# A nanobody against an Acidovorax lipoprotein

The binder covered a patch of β-strands and an adjoining loop on a lipoprotein from an unclassified Acidovorax, a surface mixing hydrophobic and charged side chains. All structures and binding effects described here were computed, not measured.

Target sequence: MRRSCHVAMVLAAVWLAGCASLPEYRPAPGAPAARLNMQGVGDKLLCVDGALYKPANDGDGYAPIPAGRRVKISVYYNEQRNNVVFRCDARVSIVPAAGQKYLVDFEPHTERCYLMIFKEDASKRTGLAMEPTLAGASACKAP

Starting nanobody: QVQLQESGGGLVQPGGSLRLSCAASGTIDPFSLLGWYRQAPGKERELVASIFSDRYIDYAESVEGRFTISRDNVKNTLYLQMNSLKPEDTAMYYCRDFYADSWGQGTQVTVSS

Predicted complex (target, then binder):
Amino acid sequence: MRRSCHVAMVLAAVWLAGCASLPEYRPAPGAPAARLNMQGVGDKLLCVDGALYKPANDGDGYAPIPAGRRVKISVYYNEQRNNVVFRCDARVSIVPAAGQKYLVDFEPHTERCYLMIFKEDASKRTGLAMEPTLAGASACKAP
Amino acid sequence: QVQLQESGGGLVQPGGSLRLSCAASGTIDPFSLLGWYRQAPGKERELVASIFSDRYIDYAESVEGRFTISRDNVKNTLYLQMNSLKPEDTAMYYCRDFYADSWGQGTQVTVSS
């Protein structure tokens, strides 16, 4: 299980800037980018060079992500049942290929979450292929 | 950290079979992503087969129909059954736990007459 967005309690001076105010990831003009399919449950966050972003919306269910370098992808899931909040999150990393479409397969089970990222690949019977660069990921600010 | 150790490699004639095993020193999450890679001399390491839990299995095109990946969660062991072996299957074979980013040290498979 992986970390949630927490605010360190050093000083209360800037508590108003929370995770909900994260910038959208937008690749620089001409920068290589891949496309992340945003289907499924859970809120997705991107970690690029130690900074958190929320995915932008291309208007067709995909978001741009960096290509050619390692990107951490987190999925947050919160479900409230009666007075109990069930929360889990997962984080992995990949090195996306430019122009490649990726599918997030996130599965919230009881008290743990699993996150898998597939390449969309029409040549496969399932339409999906494993991403060989997939790895677990540390917290966004960690190396 | 999970330590992985491959075994079962060896010398076999073309058309033969081998079964590789990858034993883990600790508990492997039943919902982890595991795989087999190989590296032939002078080539980059390539993904040969992968298994996510018991719900998704993927093979490289060059081995599909000949190789079978499986896992035994009670024994914490990943397997690769290799049938109809060809000389081009000659390589060092490695197992990997993708989420832990753990690799074994490899086991050599040599297919020659």

Numbering runs sequentially along each chain and follows no antibody scheme. Every substitution was made in the binder, and each candidate was built from and compared with the baseline, the best design up to that point.

## The strand face and its adjoining loop

F31W/Y56L replaced Phe31 in CDR1, which rested on target Arg112 and Tyr114, and Tyr56 in CDR2, which lay against target Phe118. The variant was predicted to lose affinity. It could not be placed reliably on the target, leaving its contacts unknown. Tryptophan may have been a poor steric match, though neither substitution was tested alone.

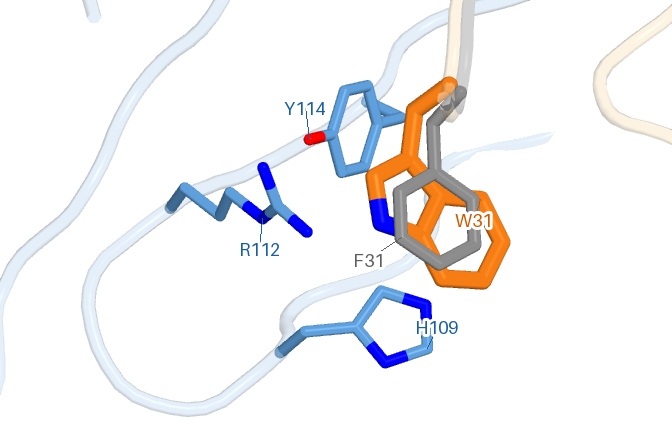
F31W laid onto the baseline pose near target His109, Arg112 and Tyr114, with the old side chain gray, the new one orange and target residues blue. These views use one predicted model apiece and draw its polar contacts as dashes; only those that persist from model to model count as bonds in the text.

D29N/F31I changed Phe31 together with CDR1 Asp29, which formed a salt bridge with target Arg112 and a hydrogen bond with target Tyr114. Afterward, computed affinity was lower. No dependable pose emerged, and losing either the charge or the ring could have been responsible.

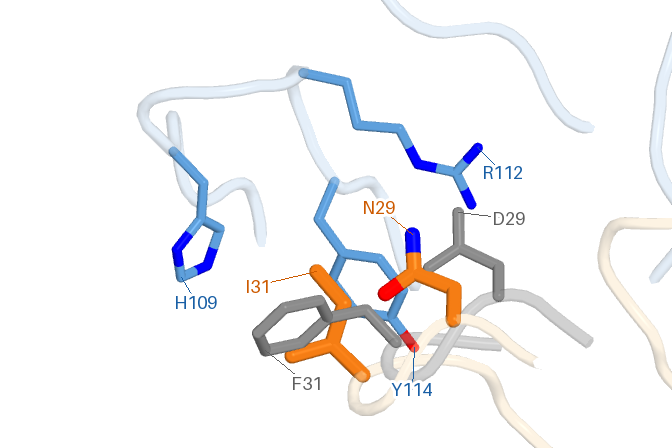
D29N/F31I beside target His109, Arg112 and Tyr114.

Y56V/Y99I altered Tyr56 and CDR3 Tyr99. The latter touched target Val92 and Leu134 and hydrogen-bonded to the target backbone at Leu115 and Gly136. With these substitutions, recognition was expected to deteriorate. The binding mode was uncertain, but isoleucine lacks tyrosine's reach and hydroxyl, a plausible cost.

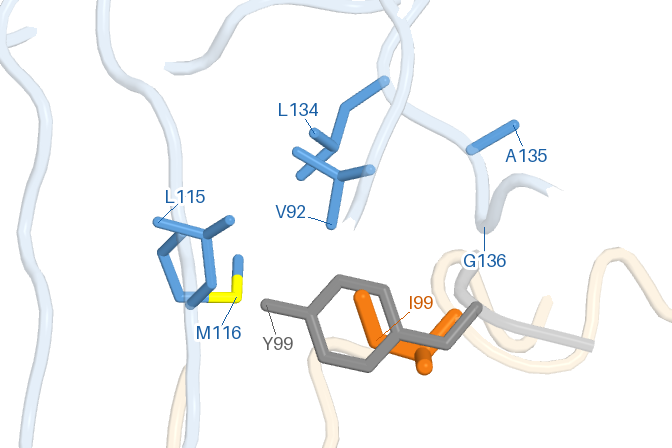
Y99I among target Val92, Leu115, Leu134 and Gly136.

D58S/F98Q replaced CDR2 Asp58, which paired with target Lys124 and touched Met130, and CDR3 Phe98, which leaned on target Leu134 and shared a backbone hydrogen bond with Gly136. When both were introduced, the modelled complex was weaker. Its geometry was unresolved; polar glutamine may have been a poor partner for the target's leucine.

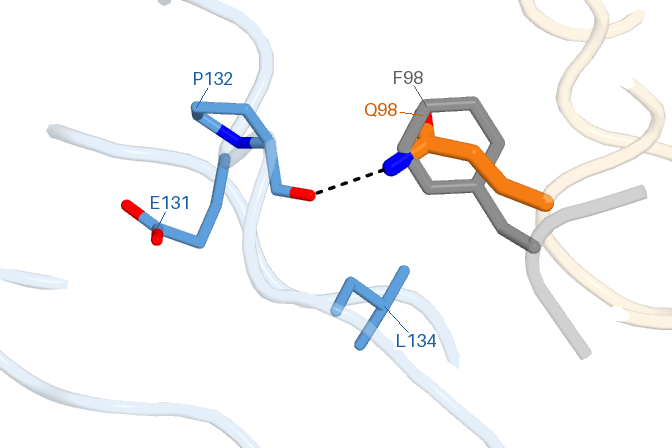
F98Q near target Glu131, Pro132 and Leu134.

S50P/Y99L changed CDR2 Ser50, which contacted target Met130, and Tyr99 beside target Val92. This candidate was predicted to be a weaker binder than the baseline. Its placement was unclear. Proline, which cannot donate a backbone hydrogen bond, may have disturbed the start of CDR2, while leucine offered no replacement for the tyrosine hydroxyl.

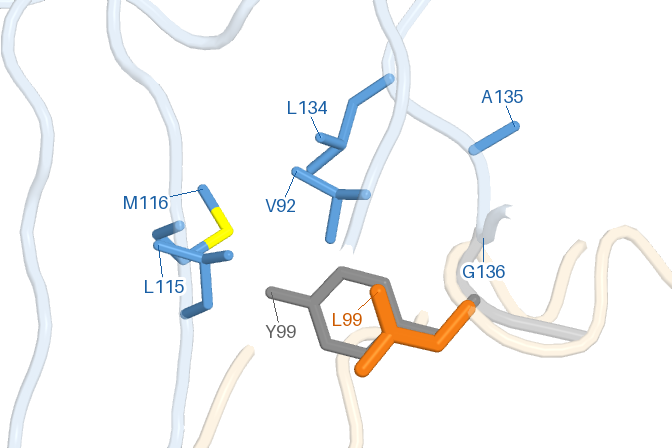
Y99L among target Val92, Leu115, Leu134 and Gly136.

D29W/F31V replaced both CDR1 residues facing target Arg112 and Tyr114. The variant lost computed affinity. No trustworthy contacts were available, but a ring at position 29 apparently did not compensate for removing the acid and the phenylalanine.

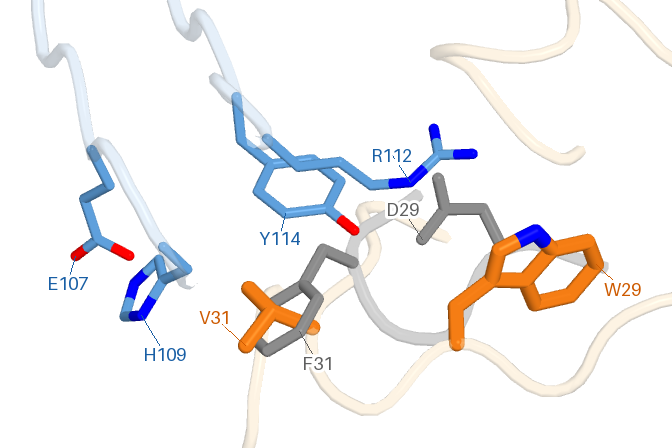
D29W/F31V beside target Glu107, His109, Arg112 and Tyr114.

S50A/Y56G trimmed the side chains that met target Met130 and Phe118, respectively. After this change, predicted affinity was lower. The binder found no convincing position, perhaps because glycine removed contact surface and loosened CDR2.

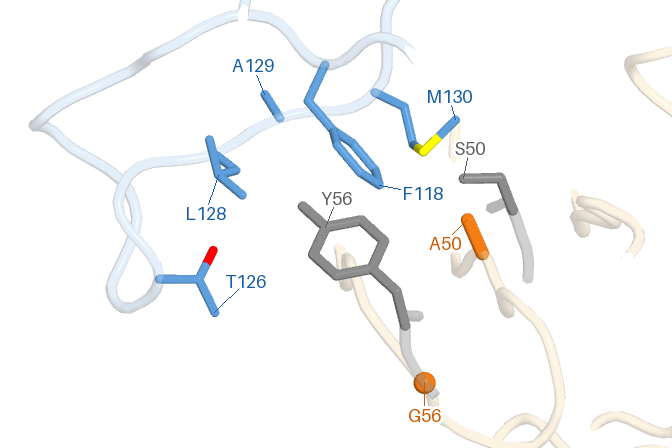
S50A/Y56G near target Phe118, Thr126 and Met130.

F31G/F52N removed two rings flanking target Tyr114, of which CDR2 Phe52 also touched target Met116. Recognition was predicted to worsen. The interface could not be defined, although stripping so much nonpolar surface at once offered a possible explanation.

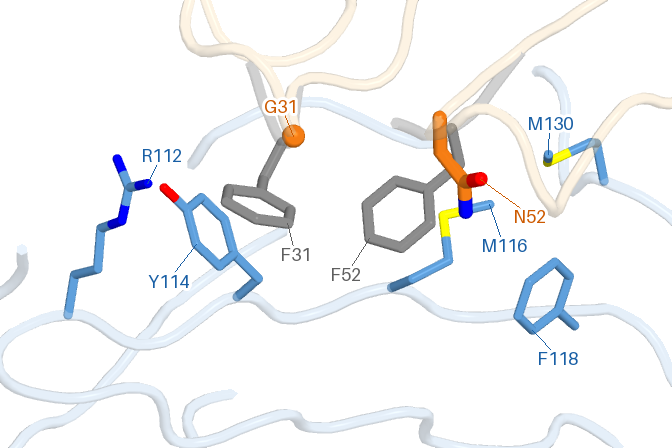
F31G/F52N laid onto the baseline pose near target Arg112, Tyr114 and Met116.

F31Y/Y99R added a hydroxyl to the ring against target Arg112 and exchanged the tyrosine against target Val92 for arginine. With the pair introduced, the computed complex was weaker. The pose was uncertain, but a charge may have been unwelcome in the largely nonpolar surroundings of binder position 99.

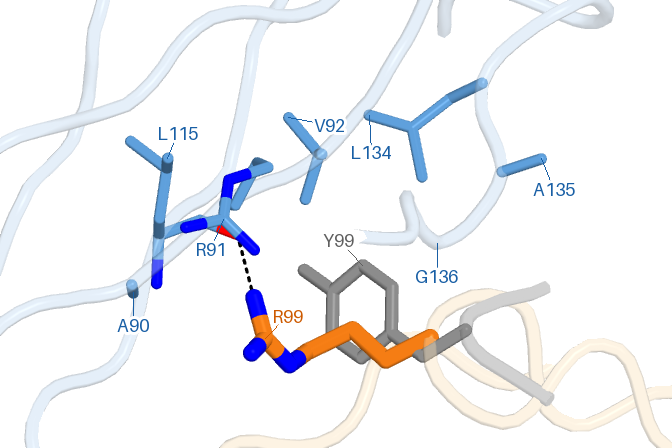
Y99R among target Arg91, Val92, Leu115 and Leu134.

S50N/Y56F enlarged the residue touching target Met130 and took the hydroxyl off the ring touching target Phe118. Relative to the baseline, this was the weaker binder in the model. Its contacts remained undetermined; asparagine may have fitted badly beside the methionine.

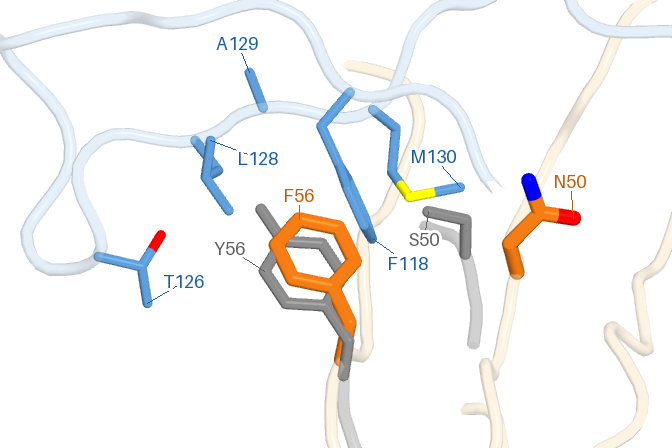
S50N/Y56F near target Phe118, Thr126 and Met130.

F31H/S50T changed the phenylalanine on target Arg112 and Tyr114 and the serine on target Met130. The variant was expected to lose affinity. Without a reliable structure, histidine's polarity and threonine's branching both remained possible causes. The starting design was still the baseline.

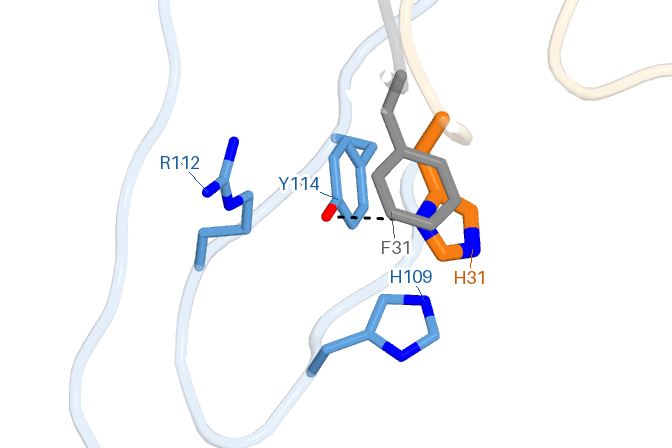
F31H beside target His109, Arg112 and Tyr114.

## CDR3 and the target loop around Leu134

I28L/F98M combined a change at CDR1 Ile28, which had no persistent target contact, with replacement of Phe98, the partner of target Leu134 and Gly136. Afterward, predicted affinity was higher, and this candidate became the baseline. Binder Leu28 also made no lasting contact, while Met98 only grazed target Glu131, Pro132 and Leu134 through Gly136. Flexible, nonpolar methionine may have suited the loop, but the contacts did not explain the gain or show which substitution supplied it.

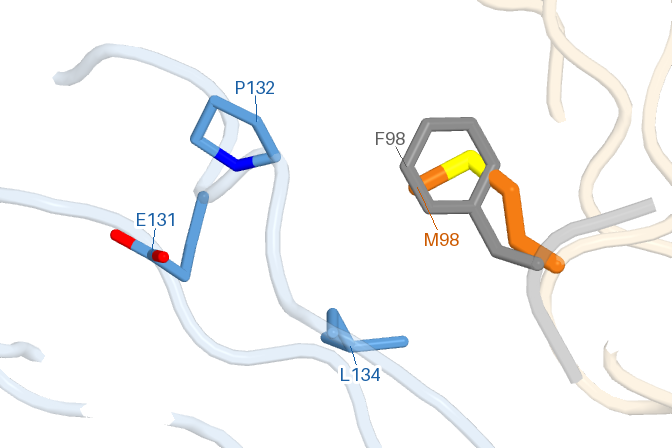
F98M near target Glu131, Pro132 and Leu134.

S50H/Y99H replaced Ser50, now only brushing target Met130, and Tyr99, still bonded to the target backbone at Leu115 and Gly136. Recognition was predicted to deteriorate sharply. No credible pose was found; histidine may have been too bulky at the first position or too short at the second.

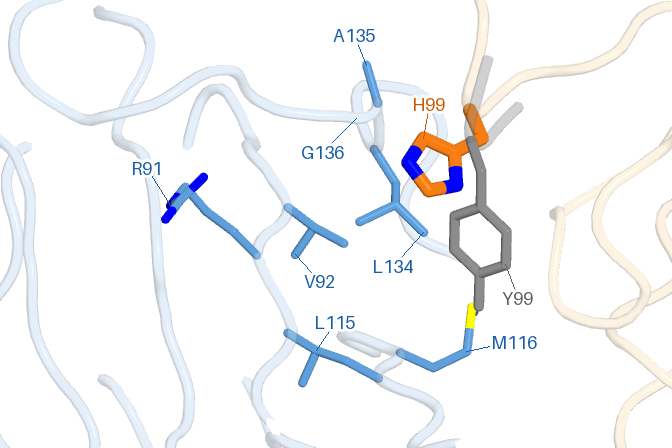
Y99H among target Val92, Leu115, Leu134 and Gly136.

## CDR2 and the target strands around Tyr114

F31Y/F52V changed two phenylalanines lying against target Tyr114, with binder Phe52 also covering target Met116. When they were replaced, the modelled complex was much weaker. Its arrangement was uncertain. The added hydroxyl may have interfered, or the smaller valine may have left space that nothing else filled.

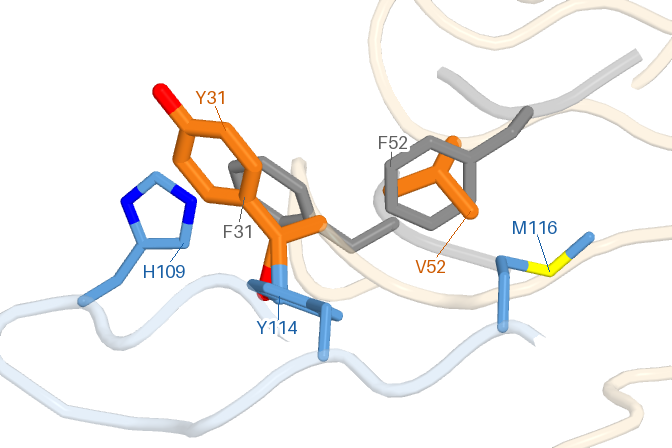
F31Y/F52V beside target His109, Tyr114 and Met116.

F52A/D58R removed the ring on target Tyr114 and Met116 and reversed the charge of Asp58, which held target Lys124 by a salt bridge and the Met130 backbone by a hydrogen bond. This candidate was predicted to be by far the stronger binder and became the baseline.

The pose shifted. Binder Ala52 still touched target Tyr114, while Arg58 formed a salt bridge with target Asp105 and lay across Met116, Phe118 and Met130. Binder Tyr37 and Ser53 gained packing against target Pro132 and Tyr114, respectively, and binder Tyr56 bonded to the backbone of target Asp105. In exchange, binder Leu33, Tyr59 and Tyr99 lost their respective contacts with target Met130, Lys124 and Leu134. Arginine's long stem and charged tip probably suited a hydrophobic patch edged by acids, and alanine may have made room, but their contributions were not separated.

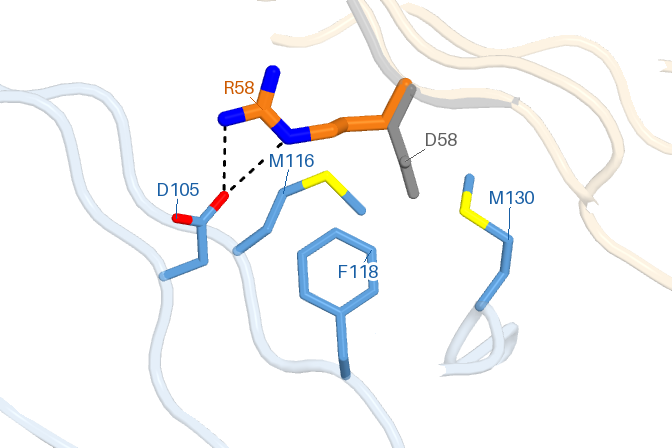
D58R, with the previous binder laid onto the new pose, near target Asp105, Met116, Phe118 and Met130.

S53D/Y56F changed CDR2 Ser53, which touched target Tyr114, and Tyr56, which now rested on target Glu107, Tyr114 and Met116 and hydrogen-bonded to Asp105 and the Met116 backbone. The variant gained predicted affinity and was carried forward. Binder Asp53 added a salt bridge with target Arg112 and a hydrogen bond with Tyr114. Binder Phe56 gave up the hydrogen bonds but packed against the same residues, and binder Arg58 gained a salt bridge with target Glu107. The new charge pairs plausibly outweighed the lost bonds. Y56F had fared worse earlier with S50N, suggesting that the accompanying substitution or the pose mattered.

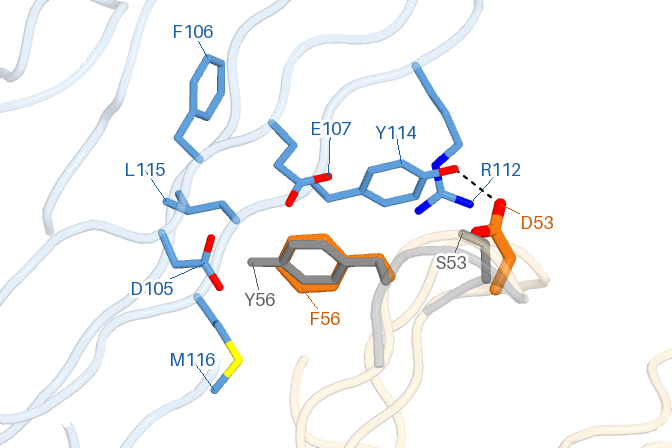
S53D/Y56F among target Asp105, Glu107, Arg112, Tyr114 and Met116.

F56D/R96I replaced the ring spanning those target strands and CDR3 Arg96, which hydrogen-bonded to the backbone of target Leu134. After these substitutions, computed affinity was far lower, and the baseline was kept. The new contacts could not be established. Aspartate was probably repelled by target Asp105 and Glu107, and isoleucine's side chain could not supply arginine's hydrogen bond.

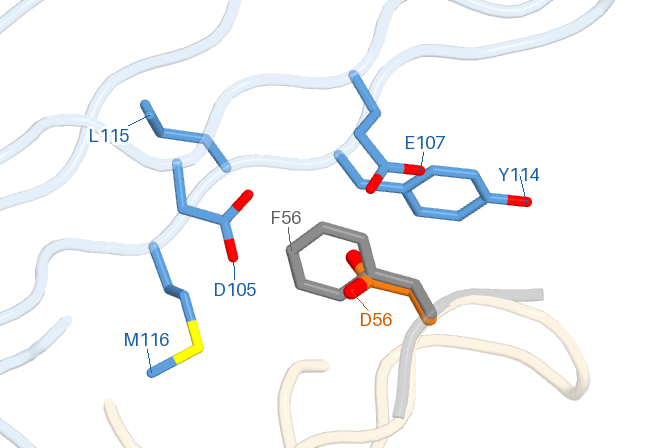
F56D laid onto the baseline pose near target Asp105, Glu107, Tyr114 and Met116.

## The whole interface

The best design carried I28L/F52A/S53D/Y56F/D58R/F98M. It had a confidently modelled interface and was predicted to bind far better than the starting nanobody.

Final sequence: QVQLQESGGGLVQPGGSLRLSCAASGTLDPFSLLGWYRQAPGKERELVASIADDRFIRYAESVEGRFTISRDNVKNTLYLQMNSLKPEDTAMYYCRDMYADSWGQGTQVTVSS

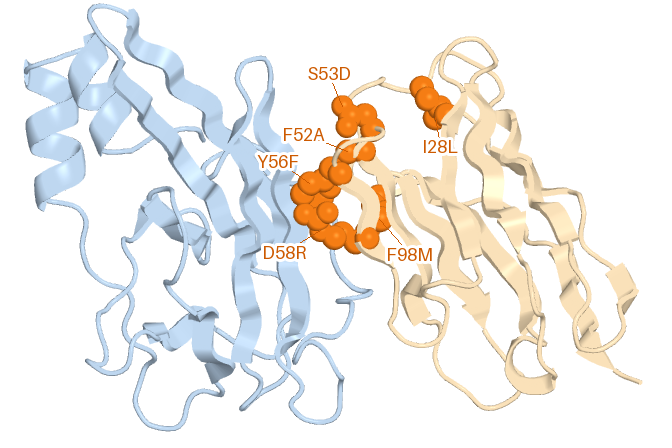
The final complex, with the target pale blue, the binder pale orange and side chains that differ from the start as orange spheres.

On the target's strands, the predictions favored a CDR2 that combined nonpolar packing with complementary charges. This meant arginine at binder position 58 reaching target Asp105 and Glu107, an acid at 53 facing target Arg112, an aromatic ring at 56, and a small residue at 52 when paired with that arginine.

Along the target's loop, they favored binder Arg96 bonding to the backbone, nonpolar Met98 against target Leu134, and Tyr99 bridging to target Val92 and Leu115. The binder's framework also took part, with Tyr37 on target Pro132, Leu47 on target Met130, and Glu61 and Glu64 paired with target Arg125.

The predictions disfavored every candidate that replaced binder Asp29, Phe31, Ser50 or Tyr99, although Asp29 and Ser50 were not among the final contacts. They also argued against a nonaromatic residue at 56, especially an acid. Because substitutions always came in pairs, these preferences applied most firmly to the combinations tried.